# Mutational analysis of a minibinder against alpha-ribazole phosphatase

The target is alpha-ribazole phosphatase from Cytophagales.

Target sequence: MEIYLIRHTAVQAPGICYGHYDVPLADTFTAEVAQLRPKLPPPPYRVFSSPALRCQALAETVATEILPDERLREMNFGTWENRLWAELPSAETAPWMADYVTLAPPQGETFGAVQQRAAAFLDELTATAAEEPTLVFTHGGTIRALVCHCLEIPLRNAFRMQIDYASVTKLQLQHGRWQLVFLNK

Starting binder sequence: GSSEFLRFMADQHMGDRKIPDSPGGLDDFLDGAEAYAVLLKKQIRSDDKPEEMREDARAELAEVKALYRRALAKSKNPKFRAAAAEVLA

Structure prediction before any mutation:
């Protein structure tokens, strides 16, 4: 089973905390799509996407049938969503910055919870035994969480991986074992 | 550690740190860099932060300023030249 994780293109949301909140795309969208296209396998393929508009917009450039899945969303930042990072209260952000794997923004998600829901999506996907490649349009945090899950990397180390806008990360499942074929291409 | 926090914040504000060639892309990049510089300056001035965290923020701010200068040199939008003194201070 071959899985291609694709991060959305750049966004235009200077200083804004966003995860579930939809933000506009940056003006580089068309150029980023052109750079992405040669990195994808030829059809036929299945396409899943985070419901976030920034992911859907990119997925629509390569497929007409796109299966949205809520488990592919970025971290929910709760009450911090659509606020400037610089204006968030230090009393809330400081403890979270020390341990965002186990602590959540108020009414938000832990990064551990992001990994759990993304891993559940992946487990369900592998149960279908599809032979065609699967494209998954999602977010930088979600990709990092999935790679950590597949390779048994401690989740606190997730941001040691660089995942660029419009990058492709390829995972392959063979004989019950995940392999990272390439990262951040 | 403090470097992991800055990697998270960099991903949120500047993503891949690639300076776009298009005018609209340059504007978006400069807006993001300006917002991130504001956050980093706040970190540097916070008396309630360990000195290591403040020093990491200073090093990151220096990098952001360097990227801002390079992007600004390509921009024709006078808005950003007006903001440059504050960002680069």
């Amino acid at each position: 089973m071959e899985i291609y994780l694709i991060r959305h293109t750049a966004v235009q949301a200077p200083g804004i905390c966003y995860g579930h909140y939809d933000v506009p795309l940056a003006d580089t969208f068309t150029a980023e799509v052109a750079q992405l296209r040669p990195k994808l396998p030829p059809p036929p393929y299945r396409v899943f996407s985070s419901p976030a508009l920034r992911c859907q917009a990119l997925a629509e450039t390569v497929a007409t049938e796109i299966l949205p899945d809520e488990r592919l969303r970025e971290m929910n930042f709760g009450t911090w969503e659509n606020r400037l990072w610089a204006e968030l209260p230090s009393a809330e952000t400081a403890p979270w910055m020390a341990d965002y794997v186990t602590l959540a923004p108020p009414q938000g998600e832990t990064f551990g919870a992001v990994q759990q829901r993304a891993a559940a999506f992946l487990d369900e996907l592998t149960a279908t035994a599809a032979e065609e490649p699967t494209l998954v349009f999602t977010h930088g945090g979600t990709i990092r969480a999935l790679v950590c899950h597949c390779l048994e990397i401690p989740l606190r180390n997730a941001f040691r991986m660089q995942i660029d806008y419009a990058s492709v990360t390829k995972l392959q499942l063979q004989h019950g074992r995940w392999q990272l074929v390439f990262l951040n291409k | 550690g403090s470097s992991e926090f800055l990697r998270f914040m960099a991903d949120q504000h500047m993503g891949d740190r690639k300076i776009p060639d298009s005018p609209g892309g340059l504007d978006d990049f400069l807006d993001g860099a300006e917002a991130y510089a504001v956050l980093l300056k706040k970190q540097i001035r916070s008396d309630d932060k360990p000195e290591e965290m403040r020093e990491d923020a200073r090093a990151e701010l220096a990098e952001v300023k360097a990227l801002y200068r390079r992007a600004l040199a390509k921009s024709k939008n006078p808005k950003f030249r007006a903001a440059a003194a504050e960002v680069l201070a």

All structures and binding changes here are computational predictions, not laboratory measurements.

## Step 1: F5W

F5W versus the starting baseline: predicted binding is stronger. Binder position 5, in helix 1, packs against target M97 with either side chain. The larger tryptophan ring plausibly covers more of the flexible, nonpolar methionine, although it adds no new partner. F5W is carried forward.

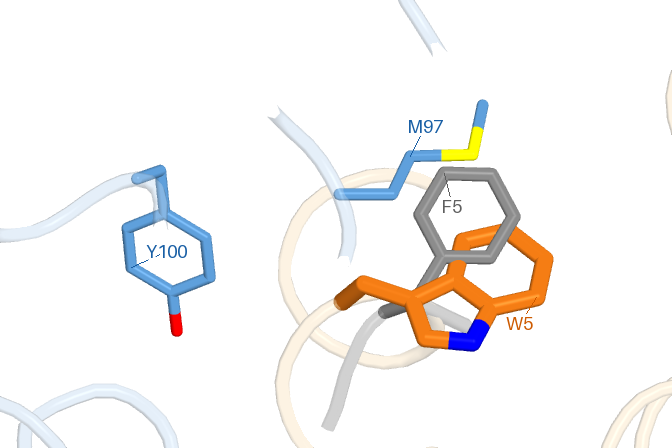
F5W beside target M97 and Y100, with the old side chain in gray, the new one in orange and target residues in blue. Each close-up shows one of several predicted models, with close polar atoms joined by dashes; the text follows the consensus of the predictions, so the two can differ.

## Step 2: G24R

The G24R variant should bind the target much less tightly than the baseline. Binder G24, in helix 2, only grazes target D27, and with arginine there the binder cannot be placed reliably on the target. Although arginine could in principle pair with the aspartate, its bulk may be hard to accommodate. The baseline is unchanged.

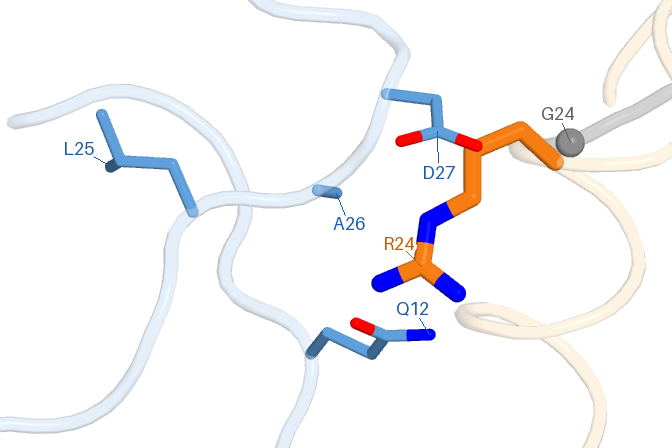
G24R overlaid on the baseline pose, with target Q12, L25, A26 and D27.

## Step 3: K18Q

If the binder is given K18Q, it will likely bind the target far worse. K18, in the binder loop after helix 1, forms a salt bridge with target D164, while the variant has no dependable binding mode. Neutral glutamine cannot replace that charge pairing, which may explain the loss. K18 is retained.

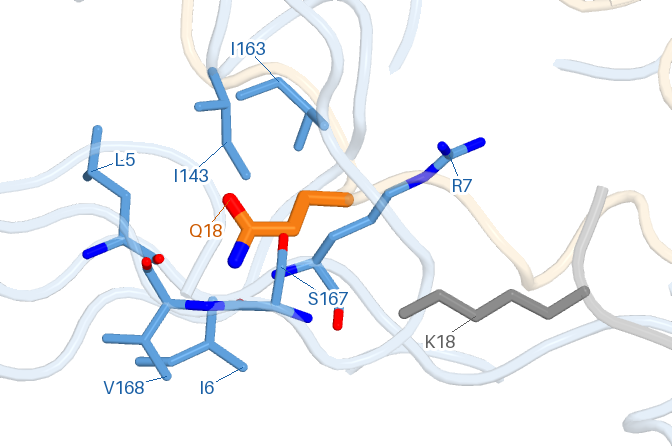
K18Q overlaid on the baseline pose, with target residues including R7, I143, I163 and S167.

## Step 4: E4K, R7L and L39A

The combination of E4K, R7L and L39A, compared with the baseline, is predicted to reduce affinity sharply. In binder helix 1, E4 lightly touches a patch that includes target R156 and R160, and R7 rests on target F159. Binder L39, in helix 2, lies against target W85.

The variant's placement is uncertain. A lysine near two arginines and a shortened side chain beside the tryptophan are both plausible liabilities, but their effects cannot be separated. None of the three mutations is kept.

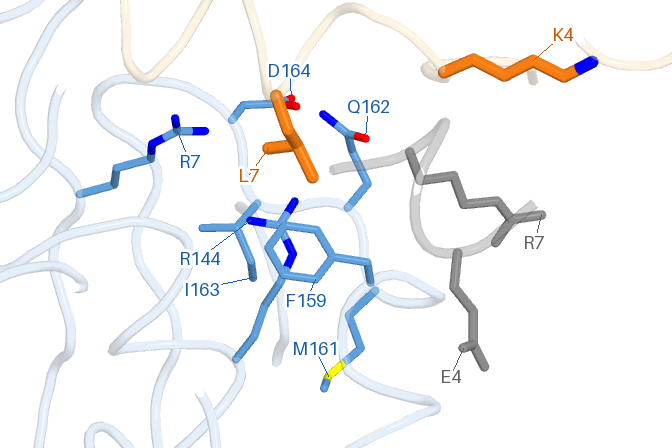
E4K and R7L overlaid on the baseline pose, with target residues including R7, R144, F159 and D164.

## Step 5: P20T

What P20T is expected to produce is much weaker binding. Binder P20 is a loop residue that packs against target T28, and the threonine variant settles into no clear pose. Proline restricts the backbone, so the cost may come from a looser loop as much as from the contact itself. The baseline stands.

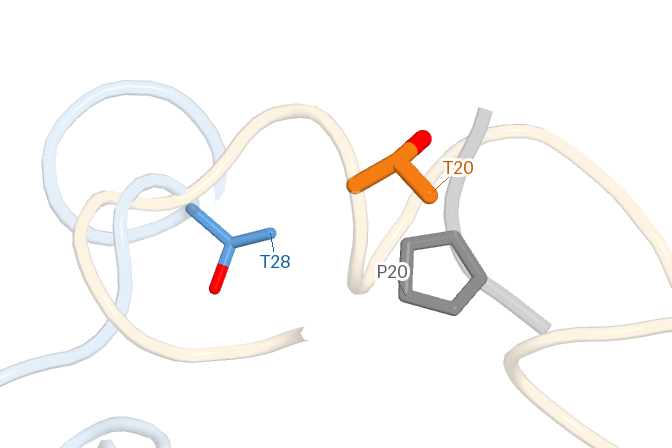
P20T overlaid on the baseline pose, with target T28.

## Step 6: F8M, D16R and S22T

F8M, D16R and S22T together versus the baseline: modelled binding is far weaker. Binder F8, in helix 1, sits among the aromatic rings of target F77, W85, W96, Y100 and F159. In the binder loop, D16 lies against the like-charged target D164, and S22 brushes target T28.

The new contacts cannot be assigned with confidence. Removing a ring from the aromatic cluster is a reasonable suspect, but F8M is not tested alone. All three mutations are dropped.

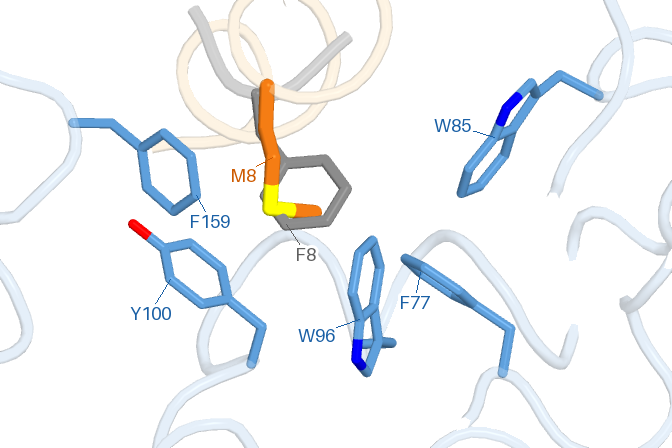
F8M among target F77, W85, W96, Y100 and F159.

## Step 7: H13P

The H13P variant should bind far less tightly than the baseline. Binder H13, in helix 1, packs against target W85, and no reliable complex emerges after the mutation. Proline removes the imidazole ring and lacks the backbone hydrogen-bond donor that a helix uses, so it probably disturbs both packing and local structure. H13 stays.

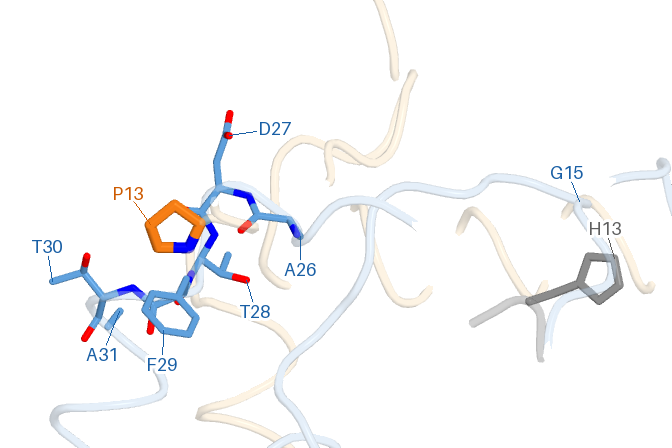
H13P overlaid on the baseline pose, with target G15 and the stretch from A26 to A31.

## Step 8: A35V

Given A35V, the binder will likely bind the target much worse. Binder A35, in helix 2, meets the ring of target P14, whereas the valine variant has no well-defined position on the target. The fit may leave room for only a methyl group, and branched valine is also less suited to a helix. The mutation is discarded.

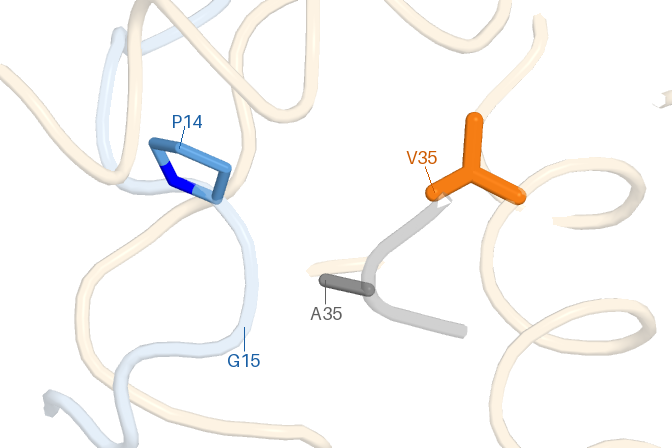
A35V overlaid on the baseline pose, with target P14 and G15.

## Step 9: D16S

D16S, compared with the baseline, is predicted to enhance affinity greatly. Binder loop residue D16 presses against target D164, bringing two negative charges together, while serine only lightly touches target Q162 and D164. Relief of that repulsion is the likely benefit. D16R also removes the negative charge in step 6, but is bulkier and comes with two other mutations.

Elsewhere, the backbone of binder G15 gains a hydrogen bond to target Q162, and binder R7 and L39 gain packing against target R160 and A86, respectively. Binder P20 loses its packing with target T28, as does binder D28 with target Q12. D16S joins F5W in the baseline.

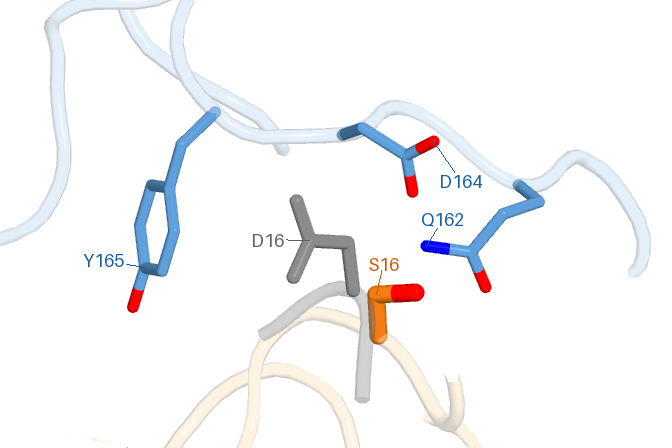
D16S beside target Q162, D164 and Y165.

## Step 10: E4F, F8Y and G24A

The expected result of combining E4F, F8Y and G24A is much weaker binding. In the baseline, binder E4 forms a salt bridge with target R160, binder F8 occupies the aromatic cluster, and binder G24 grazes target T28. The variant cannot be positioned with confidence. It removes the charge at position 4 and adds a hydroxyl that the cluster may not accept, but no single cause is isolated. The baseline is unchanged.

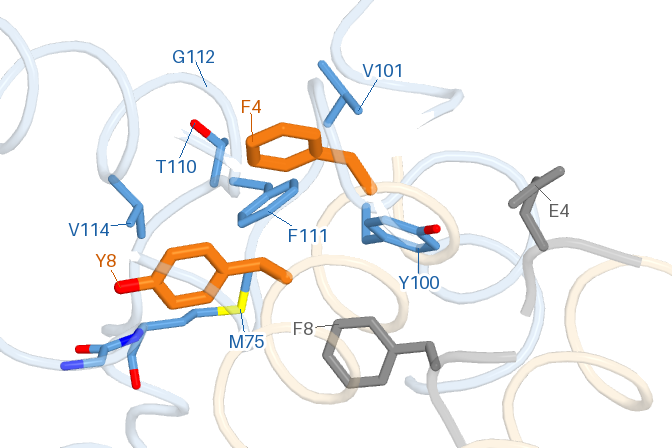
F8Y and E4F overlaid on the baseline pose, with target residues including M75, Y100, V101 and F111.

## Step 11: E60R

E60R versus the baseline: predicted binding is far weaker. Binder E60, in helix 3, makes no consistent contact with the target, yet the variant lacks a dependable pose. The contacts do not explain this result. E60 is kept.

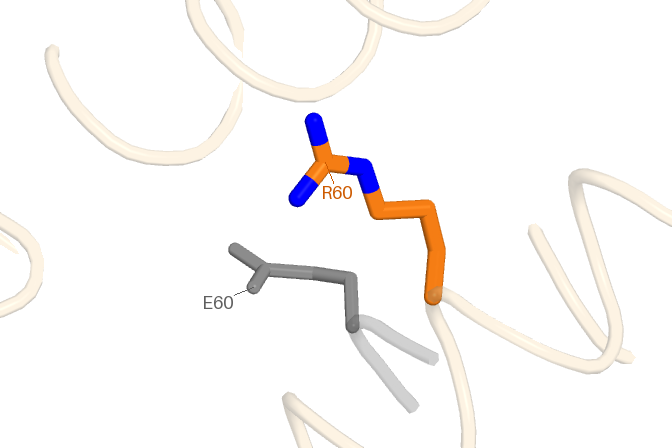
E60R, with no target residue close enough to be drawn.

## Step 12: E4L

The E4L variant should bind much less tightly than the baseline. The salt bridge from binder E4 to target R160 gives way to glancing leucine contacts with target R156, N157, F159 and R160. Binder R7 also stops packing against target R160.

New contacts from binder Q12 to target Y18 and from binder S16 to target D164 evidently do not compensate. As a single mutation, E4L suggests that this basic patch favors an acidic partner. It is not carried forward.

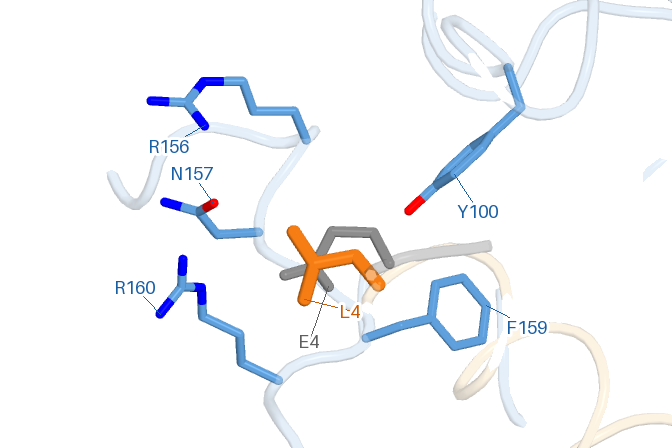
E4L beside target Y100, R156, N157, F159 and R160.

## Step 13: L39F

If the binder receives L39F, it will likely bind the target better. Leucine at this helix 2 position packs against target W85 and A86. Phenylalanine keeps both partners and also reaches target M97, so the larger ring appears to span more of this nonpolar surface.

Binder E4, F8 and Q12 gain packing with target R160, M75 and F77, respectively, while binder R7, F8 and K42 lose it with target R160, W85 and A86. L39F enters the baseline.

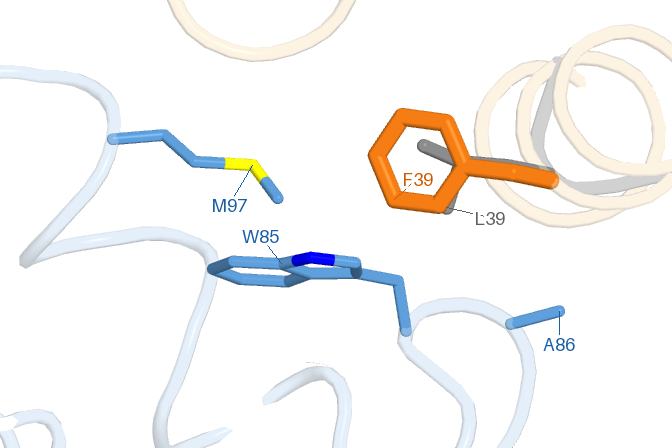
L39F beside target W85, A86 and M97.

## Step 14: D11E, S16D and G25K

Compared with the baseline, the set D11E, S16D and G25K is predicted to reduce affinity substantially. At binder position 11, in helix 1, glutamate keeps the salt bridges to target R7 and R144 but packs against R144 instead of target F159. S16D exchanges a hydrogen bond to target D164 for a close approach of like charges. Binder K25, in helix 2, skims target E32 and Q35 in addition to T28, which the glycine also touches.

The three packing contacts gained by binder E4, F8 and Q12 in step 13 disappear. Renewed repulsion at position 16 would agree with step 9, though the other mutations may contribute. None is adopted.

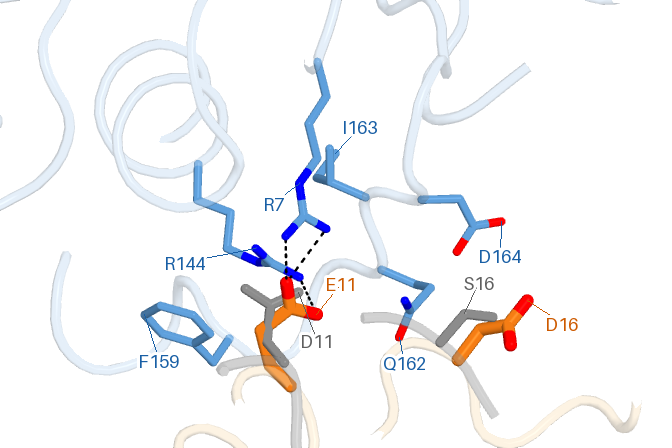
D11E and S16D with target residues including R7, R144, F159 and D164.

## Step 15: E4D, M9V and K42Y

What E4D, M9V and K42Y jointly produce is much weaker computed binding. In the baseline, binder E4 packs and pairs with target R160, binder M9 in helix 1 lies on target W85 and W96, and binder K42 in helix 2 just reaches target A86. The variant's binding mode is unresolved. The shorter aspartate and valine may fail to reach their partners, but the individual effects are unknown. The baseline stands.

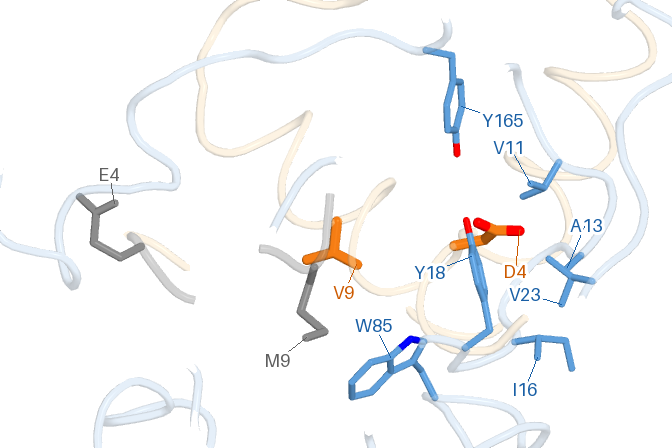
E4D and M9V overlaid on the baseline pose, with target residues including I16, Y18, W85 and Y165.

## Step 16: A89R

A89R versus the baseline: predicted binding is about equivalent. Position 89 is the binder's C-terminal residue, and neither side chain makes a lasting contact with the target, consistent with the neutral result. The baseline keeps A89.

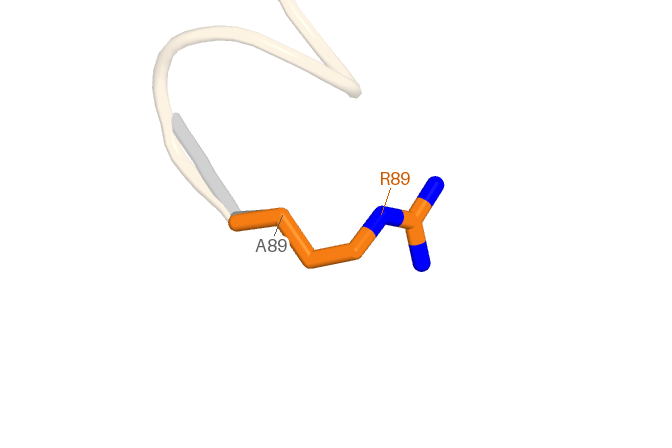
A89R, with no target residue near enough to appear.

## Step 17: G24A, D28V and K49V

The variant with G24A, D28V and K49V should bind more tightly than the baseline. All three binder positions make only light contacts, before and after. In helix 2, position 24 stays near target T28, while V28 adds target A10 and V11 to the aspartate's neighbors, target Q12, A26 and T28. Loop position 49 shifts from target T93, A94 and M97 to target S90 and A94.

Binder M9 gains packing with target M97, and binder D31 gains a hydrogen bond to target Q12, while binder D48 loses one to the backbone of target A91. Alanine may steady the helix, and uncharged side chains may suit the rim, but no mutation can be credited alone. G24A also appears in the unfavorable set of step 10, which suggests that its partners there cause that loss. All three mutations are carried forward.

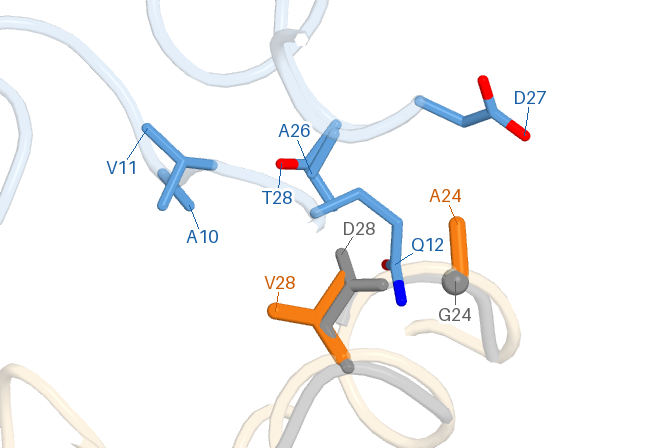
D28V and G24A beside target A10, V11, Q12, A26, D27 and T28.

## Step 18: R7M

With R7M, the binder will likely bind the target about as well as before. Binder R7 packs against target F159 but lies near the like-charged target R160. Methionine packs against both, and binder Q43 gains a hydrogen bond to target S90. These changes look favorable, so the contacts do not explain the absence of a gain. R7M is not adopted.

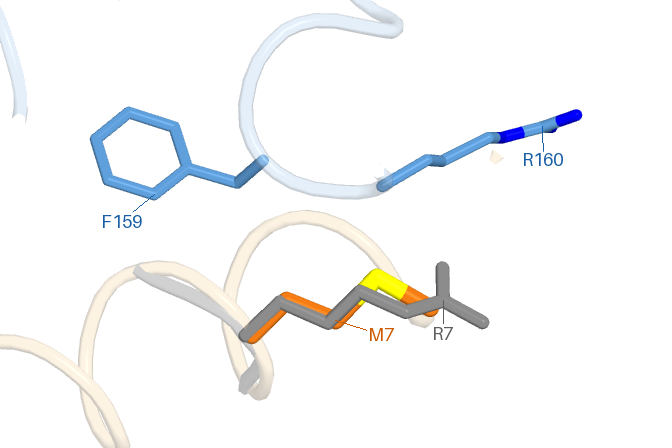
R7M beside target F159 and R160.

## The resulting design

The best design carries F5W, D16S, G24A, D28V, L39F and K49V. It is predicted to bind far more strongly than the start, and its interface is modelled with confidence.

Final binder sequence: GSSEWLRFMADQHMGSRKIPDSPAGLDVFLDGAEAYAVFLKKQIRSDDVPEEMREDARAELAEVKALYRRALAKSKNPKFRAAAAEVLA

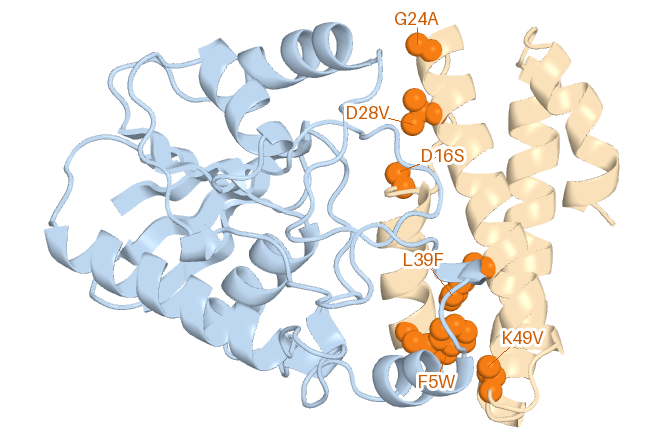
The whole final complex, with the target in pale blue, the binder in pale orange and side chains that differ from the start as orange spheres.

## What the target wants from a binder

The predictions favor large nonpolar side chains against the target's aromatic and methionine-rich surface. Binder F8 is central, contacting target M75, F77, W96, Y100 and F159, although its replacements are tested only in combinations. Tryptophan at binder position 5 and phenylalanine at 39 each improve predicted binding, and both meet target M97. Binder M9, Q12, H13 and F39 surround target W85.

They also favor matched charges: binder E4 opposite target R160, and binder D11 opposite target R7 and R144. Beside target D164, a small neutral hydrogen-bonding residue such as serine suits binder position 16. Lysine is preferred to glutamine at binder position 18, although its salt bridge is not among the final contacts. Alanine fits at binder position 35, against target P14, and the rim residues A24, V28 and V49 of the binder are supported only as a group.

On the binder, the predictions argue against aspartate at position 16, loss of the glutamate at 4, arginine at 24, valine at 35, proline at 13 and threonine in place of P20. They also disfavor E60R, so a position without target contacts is not necessarily free to change.